# An antibody Fv against a Caldivirga cyclophilin-like protein

Our target was a cyclophilin TM1367-like domain-containing protein from Caldivirga. The site combined a short helical stretch, a few strand residues and loops rich in charged side chains.

Here was the target: MNVQSKAVVLKFQNGEVVVRLDMARSPITATRLLNALPVSTPFTRIGSLITIPLDLGSLPETFEVKARRGELCYRPNTKQLILATEDTQIGTRINPLGIVVSNIDLLDSIKPGIVTIIPVNIEGKAS

And the starting Fv: VH: EVTLKESGPALVKPTQTLTLTCTFSGFSLSTEFVLVGWIRQPPGKALEWLANILTNIDEYYNPSLKNRLTISKDTSKNQVVLTMTNMDPVDTATYYCARSGSGSYDVWGQGTMVTVSS VL: DIQMTQSPSSLSASVGDRVTITCLASEDIRYSLAWYQQKPGKAPKLLIYAADNLESGVPSRFSGSGSGTDYTLTISSLQPEDFATYYCQQNDFGISTFGGGTKVEIK

Modelled complex:
Amino acid sequence: MNVQSKAVVLKFQNGEVVVRLDMARSPITATRLLNALPVSTPFTRIGSLITIPLDLGSLPETFEVKARRGELCYRPNTKQLILATEDTQIGTRINPLGIVVSNIDLLDSIKPGIVTIIPVNIEGKAS
Amino acid sequence: EVTLKESGPALVKPTQTLTLTCTFSGFSLSTEFVLVGWIRQPPGKALEWLANILTNIDEYYNPSLKNRLTISKDTSKNQVVLTMTNMDPVDTATYYCARSGSGSYDVWGQGTMVTVSS
Amino acid sequence: DIQMTQSPSSLSASVGDRVTITCLASEDIRYSLAWYQQKPGKAPKLLIYAADNLESGVPSRFSGSGSGTDYTLTISSLQPEDFATYYCQQNDFGISTFGGGTKVEIK
Repeated sequence: MNVQSKAVVLKFQNGEVVVRLDMARSPITATRLLNALPVSTPFTRIGSLITIPLDLGSLPETFEVKARRGELCYRPNTKQLILATEDTQIGTRINPLGIVVSNIDLLDSIKPGIVTIIPVNIEGKAS
Repeated sequence: EVTLKESGPALVKPTQTLTLTCTFSGFSLSTEFVLVGWIRQPPGKALEWLANILTNIDEYYNPSLKNRLTISKDTSKNQVVLTMTNMDPVDTATYYCARSGSGSYDVWGQGTMVTVSS
Repeated sequence: DIQMTQSPSSLSASVGDRVTITCLASEDIRYSLAWYQQKPGKAPKLLIYAADNLESGVPSRFSGSGSGTDYTLTISSLQPEDFATYYCQQNDFGISTFGGGTKVEIK
């Protein structure tokens, strides 16, 4: 019997990462993300953050202001997804969405371009 | 201000089905997405998570109790409902509902004591 | 299924003491850990979320730390109102596990 987890694939020019979504952390934002997919959009990199413009319309759902390496978050203040390439103080409230579970070393070499984001289900480990 | 209140029977006989409701005030289940959980605590013992519901999206169950539990919502009554089948005296506990933010329960009901005995 | 081992199960301390409570997860939980305080006859109260974030209204003597599988709640200077039972809780993508609890008693 298979356990399915919600995830997204972020496809970059030089490879892809899979982000497992944690629907319990920012449920409103995570639902809106899934409903907005698939998308292809220009993105850039600012310091330790991969920044992807996407207006989900969500208000802050947490008081968290730090993103951890491999964490995908929504930033209501700037209306963008952010993917942290290292532990990063954001300084404004973020809505955590999930974590990279494959190919995390790719984050160190991603350059600005187009990202394609696709919803998927991945097989989770049964408890 | 958001508040939650548990309601249901205080006494249940072995083998019966327990139905508990969690009623929200200051918050509308029909217009907002929320994650709501049920947690129980036998007298003098640790907290045990039972189930979570994310507003018509997903339900999550404690794997050791999965076949006995059903969590649902009734938006017209602003309620979340937990059903637990085949009750046994070891299920005697205080039952809490709670709202989850960021994976953590930041608003709790006061709890309702359920005793299972003949 | 993730197991949470909380230690100690009980401790005795004096007002002013530094108190440390630990939770060990059976696998990496990536900061998805909360700490709760519970007084007798009351519902638990959230203290710390996402390992190290202080919940609004919680005194600054409470702090959380840790990473991977090892997490710690610290009370820097124990106050009379801090005598309670403390629980850690992790959330594994919708499935939750509580630790066994730590009762903090007056010496």

I'll call the binder's heavy and light chains HC and LC, numbering each sequentially rather than by an antibody convention. Every structure was computer-generated, and every effect on binding was predicted from those structures, not measured.

## The light-chain loops and HC CDR3

In the first trial, LC N91Q was predicted to enhance affinity over the starting design. This CDR3 asparagine had grazed target D22 and A24, while the longer glutamine found no steady partner. Elsewhere, the LC F93 backbone gained a hydrogen bond to target D22 and HC L54 met target A24, although LC D92 came near the like-charged target D22. Any benefit was probably indirect. This became the baseline, the design on which further edits were made.

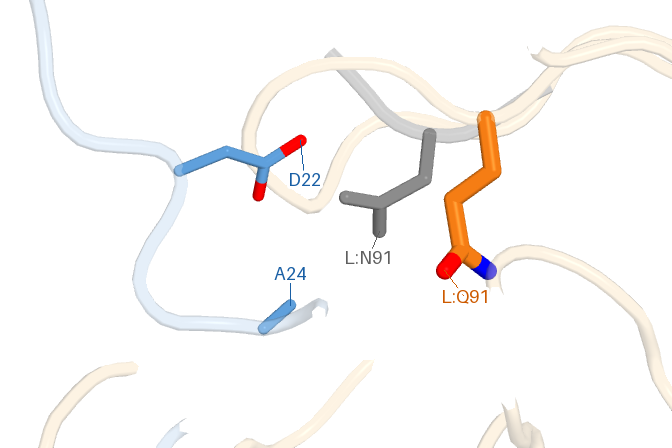
LC N91Q beside target D22 and A24, with the old side chain gray, the new one orange and the target residues blue. Throughout, dashed lines are the polar contacts of just the one model drawn; the description keeps to bonds found in a majority of the models.

Next came HC S102Y with LC R30F, and predicted binding improved. The HC serine had only brushed target T62, F63 and E64, whereas tyrosine rested against T62 and F63. In LC CDR1, arginine had leaned on target I99, while phenylalanine lay along target K66, A67, R68 and D87. Either ring might have helped by covering more surface, even though LC D52 lost its salt bridge to target K66. Both edits were carried forward.

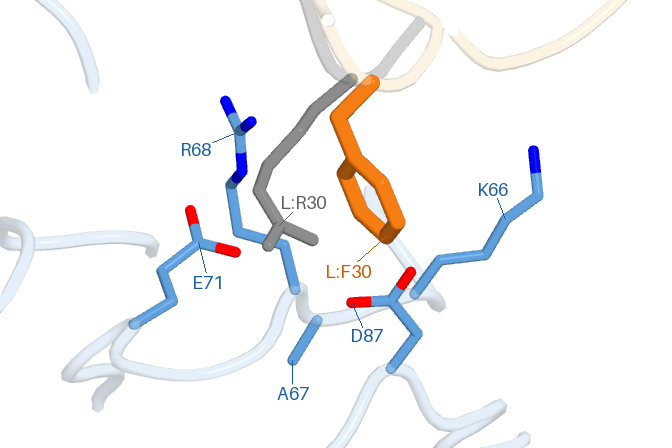
LC R30F among target K66, A67, R68 and D87, with the old binder laid onto the new pose.

For HC Y102S with LC I95L, the computed outcome was strongly negative for binding. The tyrosine had covered target T62 and F63, and the isoleucine had touched target S127. The variant could not be placed reliably, so I can't assign blame from its contacts. The baseline stood.

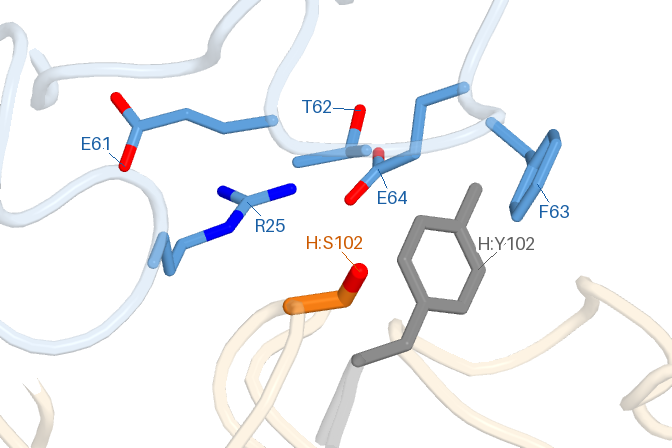
HC Y102S near target E61, T62, F63 and E64.

LC F30R alone was predicted to reduce affinity. Arginine touched target R68 and I99, but gave up K66, A67 and D87 and sat close to target R25. I would infer that this basic patch suited a neutral ring better than another positive charge. A new salt bridge from HC D58 to target K6 apparently did not compensate, and phenylalanine stayed.

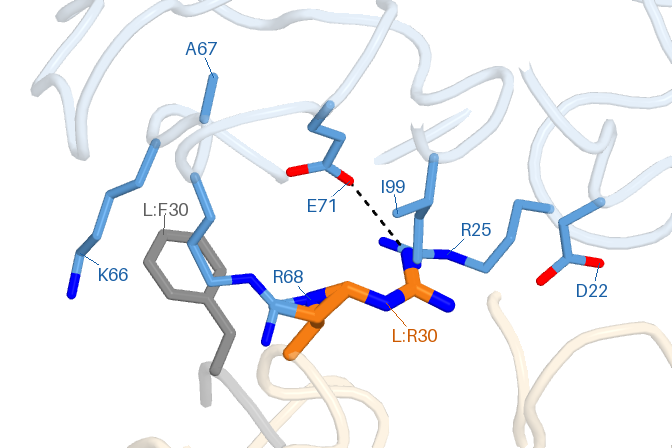
LC F30R among target R25, K66, R68 and I99.

## The target's helix and its F63 loop

With HC F33I/Y102S and LC Y49L together, modelled binding improved. Isoleucine kept phenylalanine's contacts with target P27 and I28. Serine gave up the tyrosine's contact with target F63, but held T62 and hydrogen-bonded to the E61 backbone. The LC framework leucine settled against target F63, which its predecessor had only skimmed, and LC D52 regained its salt bridge to target K66.

All three edits entered the baseline, with no way to divide the credit. Serine's acceptability here cast suspicion on LC I95L in the earlier pair, though the backgrounds differed.

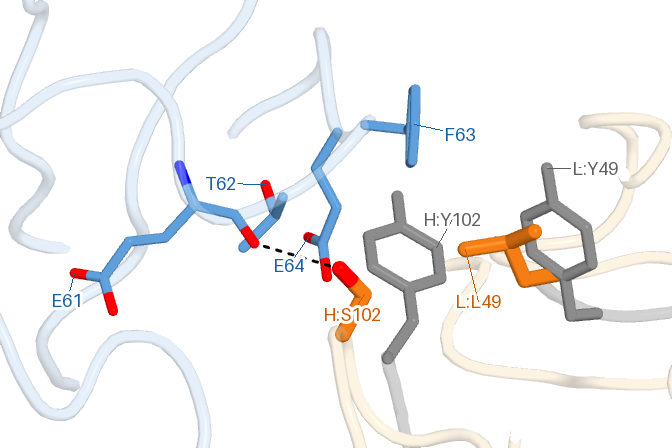
HC Y102S and LC Y49L beside target E61, T62 and F63.

The computed outcome of HC L54V was essentially flat for binding. In CDR2, leucine had touched target M23 and P27; the shorter valine touched A24 and P27, and HC Y60 also reached target A24. One set of nonpolar contacts seemed to substitute for another. The baseline kept leucine.

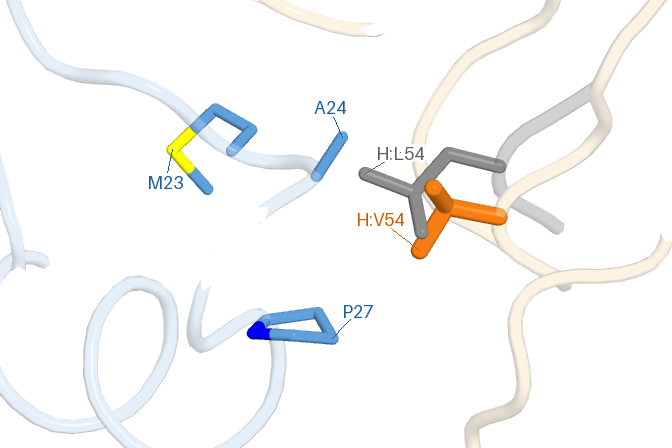
HC L54V beside target M23, A24 and P27.

## Target R68, the helix and the D22 region

LC D28E/G94P was predicted to reduce affinity sharply. The aspartate had held target R68 through a salt bridge and a backbone hydrogen bond, while the glycine lay at the fringe of target D22 and A24. No dependable binding arrangement emerged. Glutamate's extra length or proline's rigid backbone could have disturbed the fit, and neither was kept.

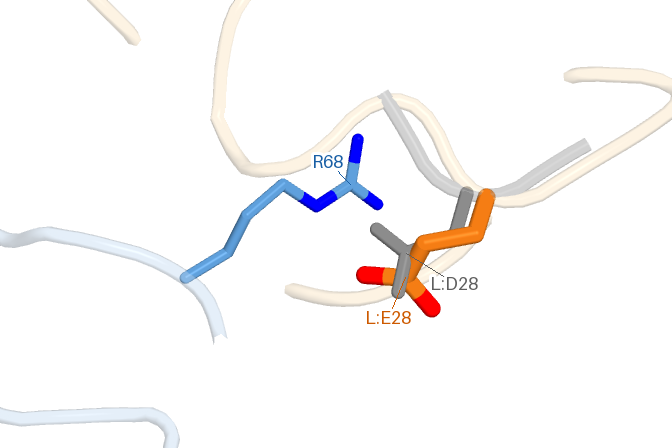
LC D28E near target R68, with the variant laid onto the earlier design's pose.

With HC I33N, predicted binding worsened. Isoleucine had nestled against target P27 and I28, but asparagine merely grazed P27 and T31. Since phenylalanine had made the same contacts as isoleucine, this helical patch seemed to prefer a nonpolar partner to an amide. Isoleucine remained.

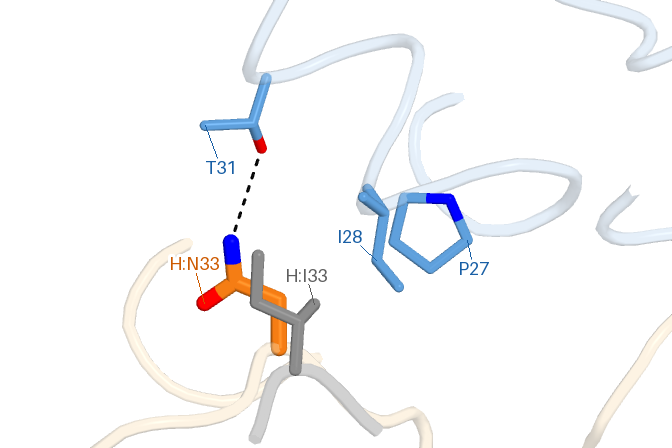
HC I33N beside target P27, I28 and T31.

For HC L54I with LC F93N, the computed effect on binding was strongly negative. The leucine had contacted target M23 and P27, and the phenylalanine had spanned target R20, L21, D22 and I99. The variant's placement was uncertain. Because HC position 54 had tolerated valine, losing the ring was the likelier cause, though that edit was not isolated. Both were dropped.

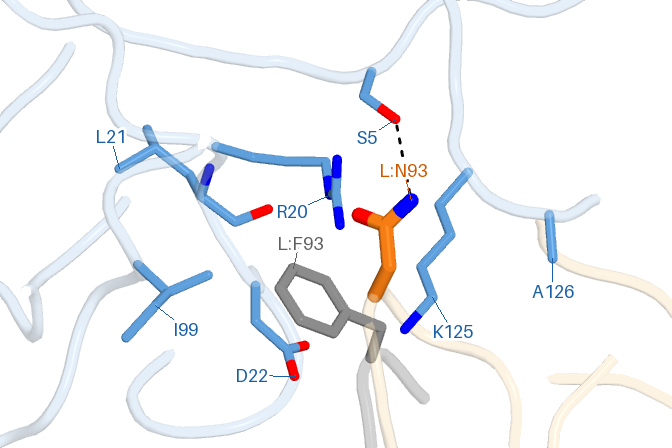
LC F93N among target R20, L21, D22 and I99.

LC D92L was predicted to roughly preserve affinity. It removed a negative charge near target D22 and put leucine against target I99. However, LC F30 traded target K66, A67 and D87 for E71 and a backbone hydrogen bond to R25. Gains and losses may have cancelled, and the baseline was unchanged.

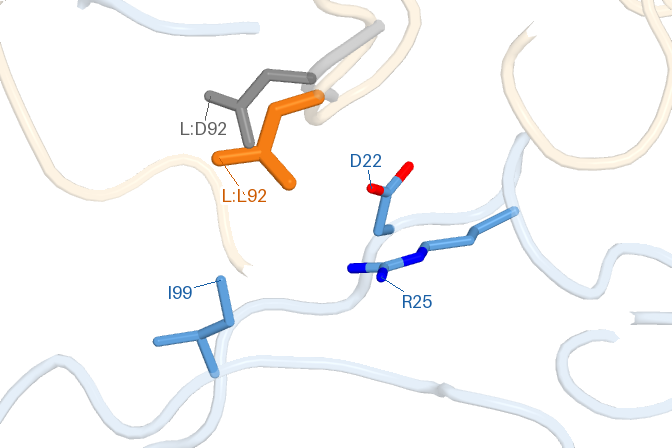
LC D92L near target D22, R25 and I99.

With LC D28N/F30Y/G94D, modelled binding worsened greatly, and no trustworthy complex emerged. Asparagine removed the charge that had paired with target R68. Tyrosine added a hydroxyl to the ring that had lain along target K66 through R68, and aspartate introduced an acid where glycine had skirted target D22. Any of these could have mattered; none was retained.

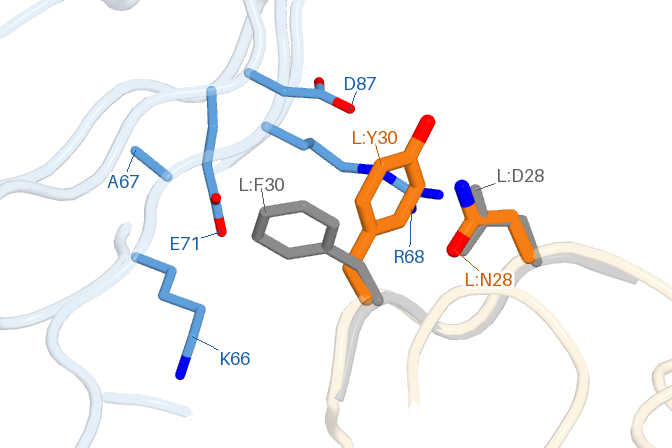
LC D28N/F30Y near target K66, A67, R68 and D87, with the variant overlaid on the earlier pose.

## Both chains, from the helix to target K66

HC I33P/L35I was predicted to reduce affinity greatly. Proline still touched target P27 and I28, and isoleucine, like leucine, touched target A24. Elsewhere, HC I57 lost target M23 and LC F30 lost target D87, while HC D58 gained a salt bridge to target K6. These shifts hardly explained so large a drop, though proline might have strained CDR1. The baseline stood.

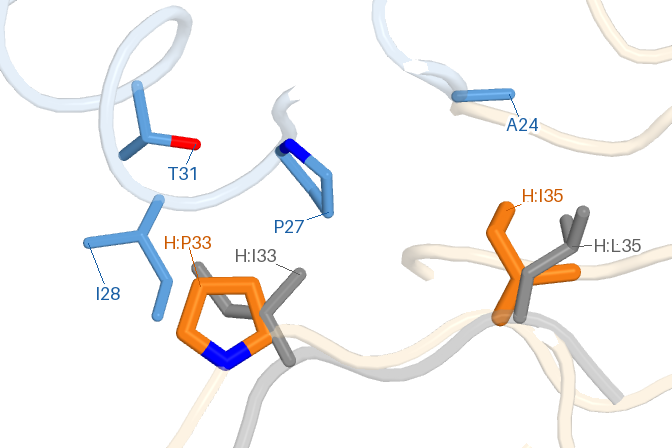
HC I33P/L35I beside target A24, P27 and I28.

Then came LC N53W/G94K, and predicted binding worsened steeply. The asparagine had rested on target F63 and the glycine had lightly touched target D22 and A24, but the variant had no reliable placement. Tryptophan may have been too bulky, or LC CDR3 may have needed glycine's flexibility. Neither edit went forward.

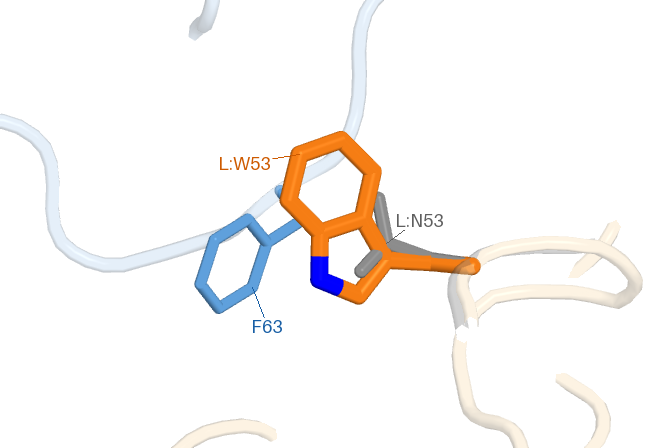
LC N53W beside target F63, with the variant overlaid on the earlier pose.

For HC I33Y with LC Y31E/F93Y, the computed outcome was strongly negative for binding. HC I33 had met the target's helix, LC Y31 target K66, and LC F93 the target's D22 region. The new contacts could not be established. Hydroxyls might have fitted poorly at two packing sites, or losing the LC Y31 ring might have hurt. The baseline was kept.

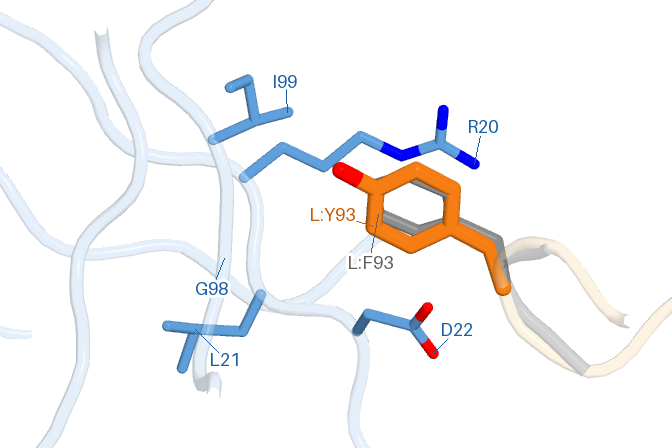
LC F93Y among target R20, L21, D22 and I99, with the variant overlaid on the earlier pose.

## The whole interface

The best design carried HC F33I and LC R30F/Y49L/N91Q. Its interface was modelled with confidence, and it was predicted to bind far better than the start.

Its sequence was: VH: EVTLKESGPALVKPTQTLTLTCTFSGFSLSTEIVLVGWIRQPPGKALEWLANILTNIDEYYNPSLKNRLTISKDTSKNQVVLTMTNMDPVDTATYYCARSGSGSYDVWGQGTMVTVSS VL: DIQMTQSPSSLSASVGDRVTITCLASEDIFYSLAWYQQKPGKAPKLLILAADNLESGVPSRFSGSGSGTDYTLTISSLQPEDFATYYCQQQDFGISTFGGGTKVEIK

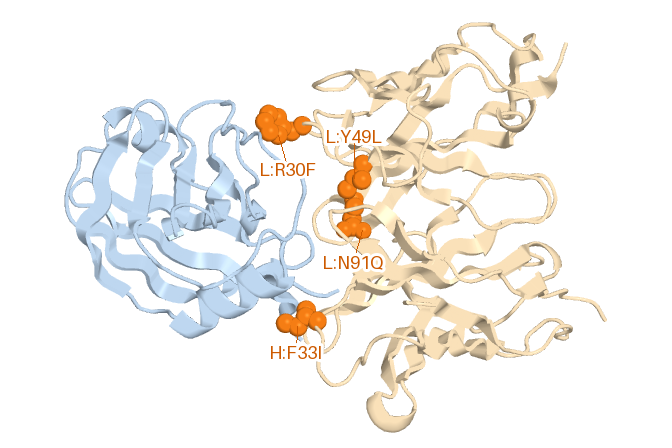
The final complex, with the target pale blue, the binder pale orange and side chains differing from the start as orange spheres.

So what did this target want? The predictions favored phenylalanine over arginine at LC 30, against target K66 through R68, and a nonpolar residue such as isoleucine at HC 33, against target P27 and I28. HC 54 accepted leucine or valine.

With less direct support, they favored LC F93 across target R20 through D22 and I99, LC D28 and D52 opposite target R68 and K66, and LC L49 on target F63 alongside HC S102 at target E61.

They argued against positive charge at LC 30 and a polar amide at HC 33. Every variant that replaced LC F93 or G94 was also predicted to bind far worse, though always in company with other edits.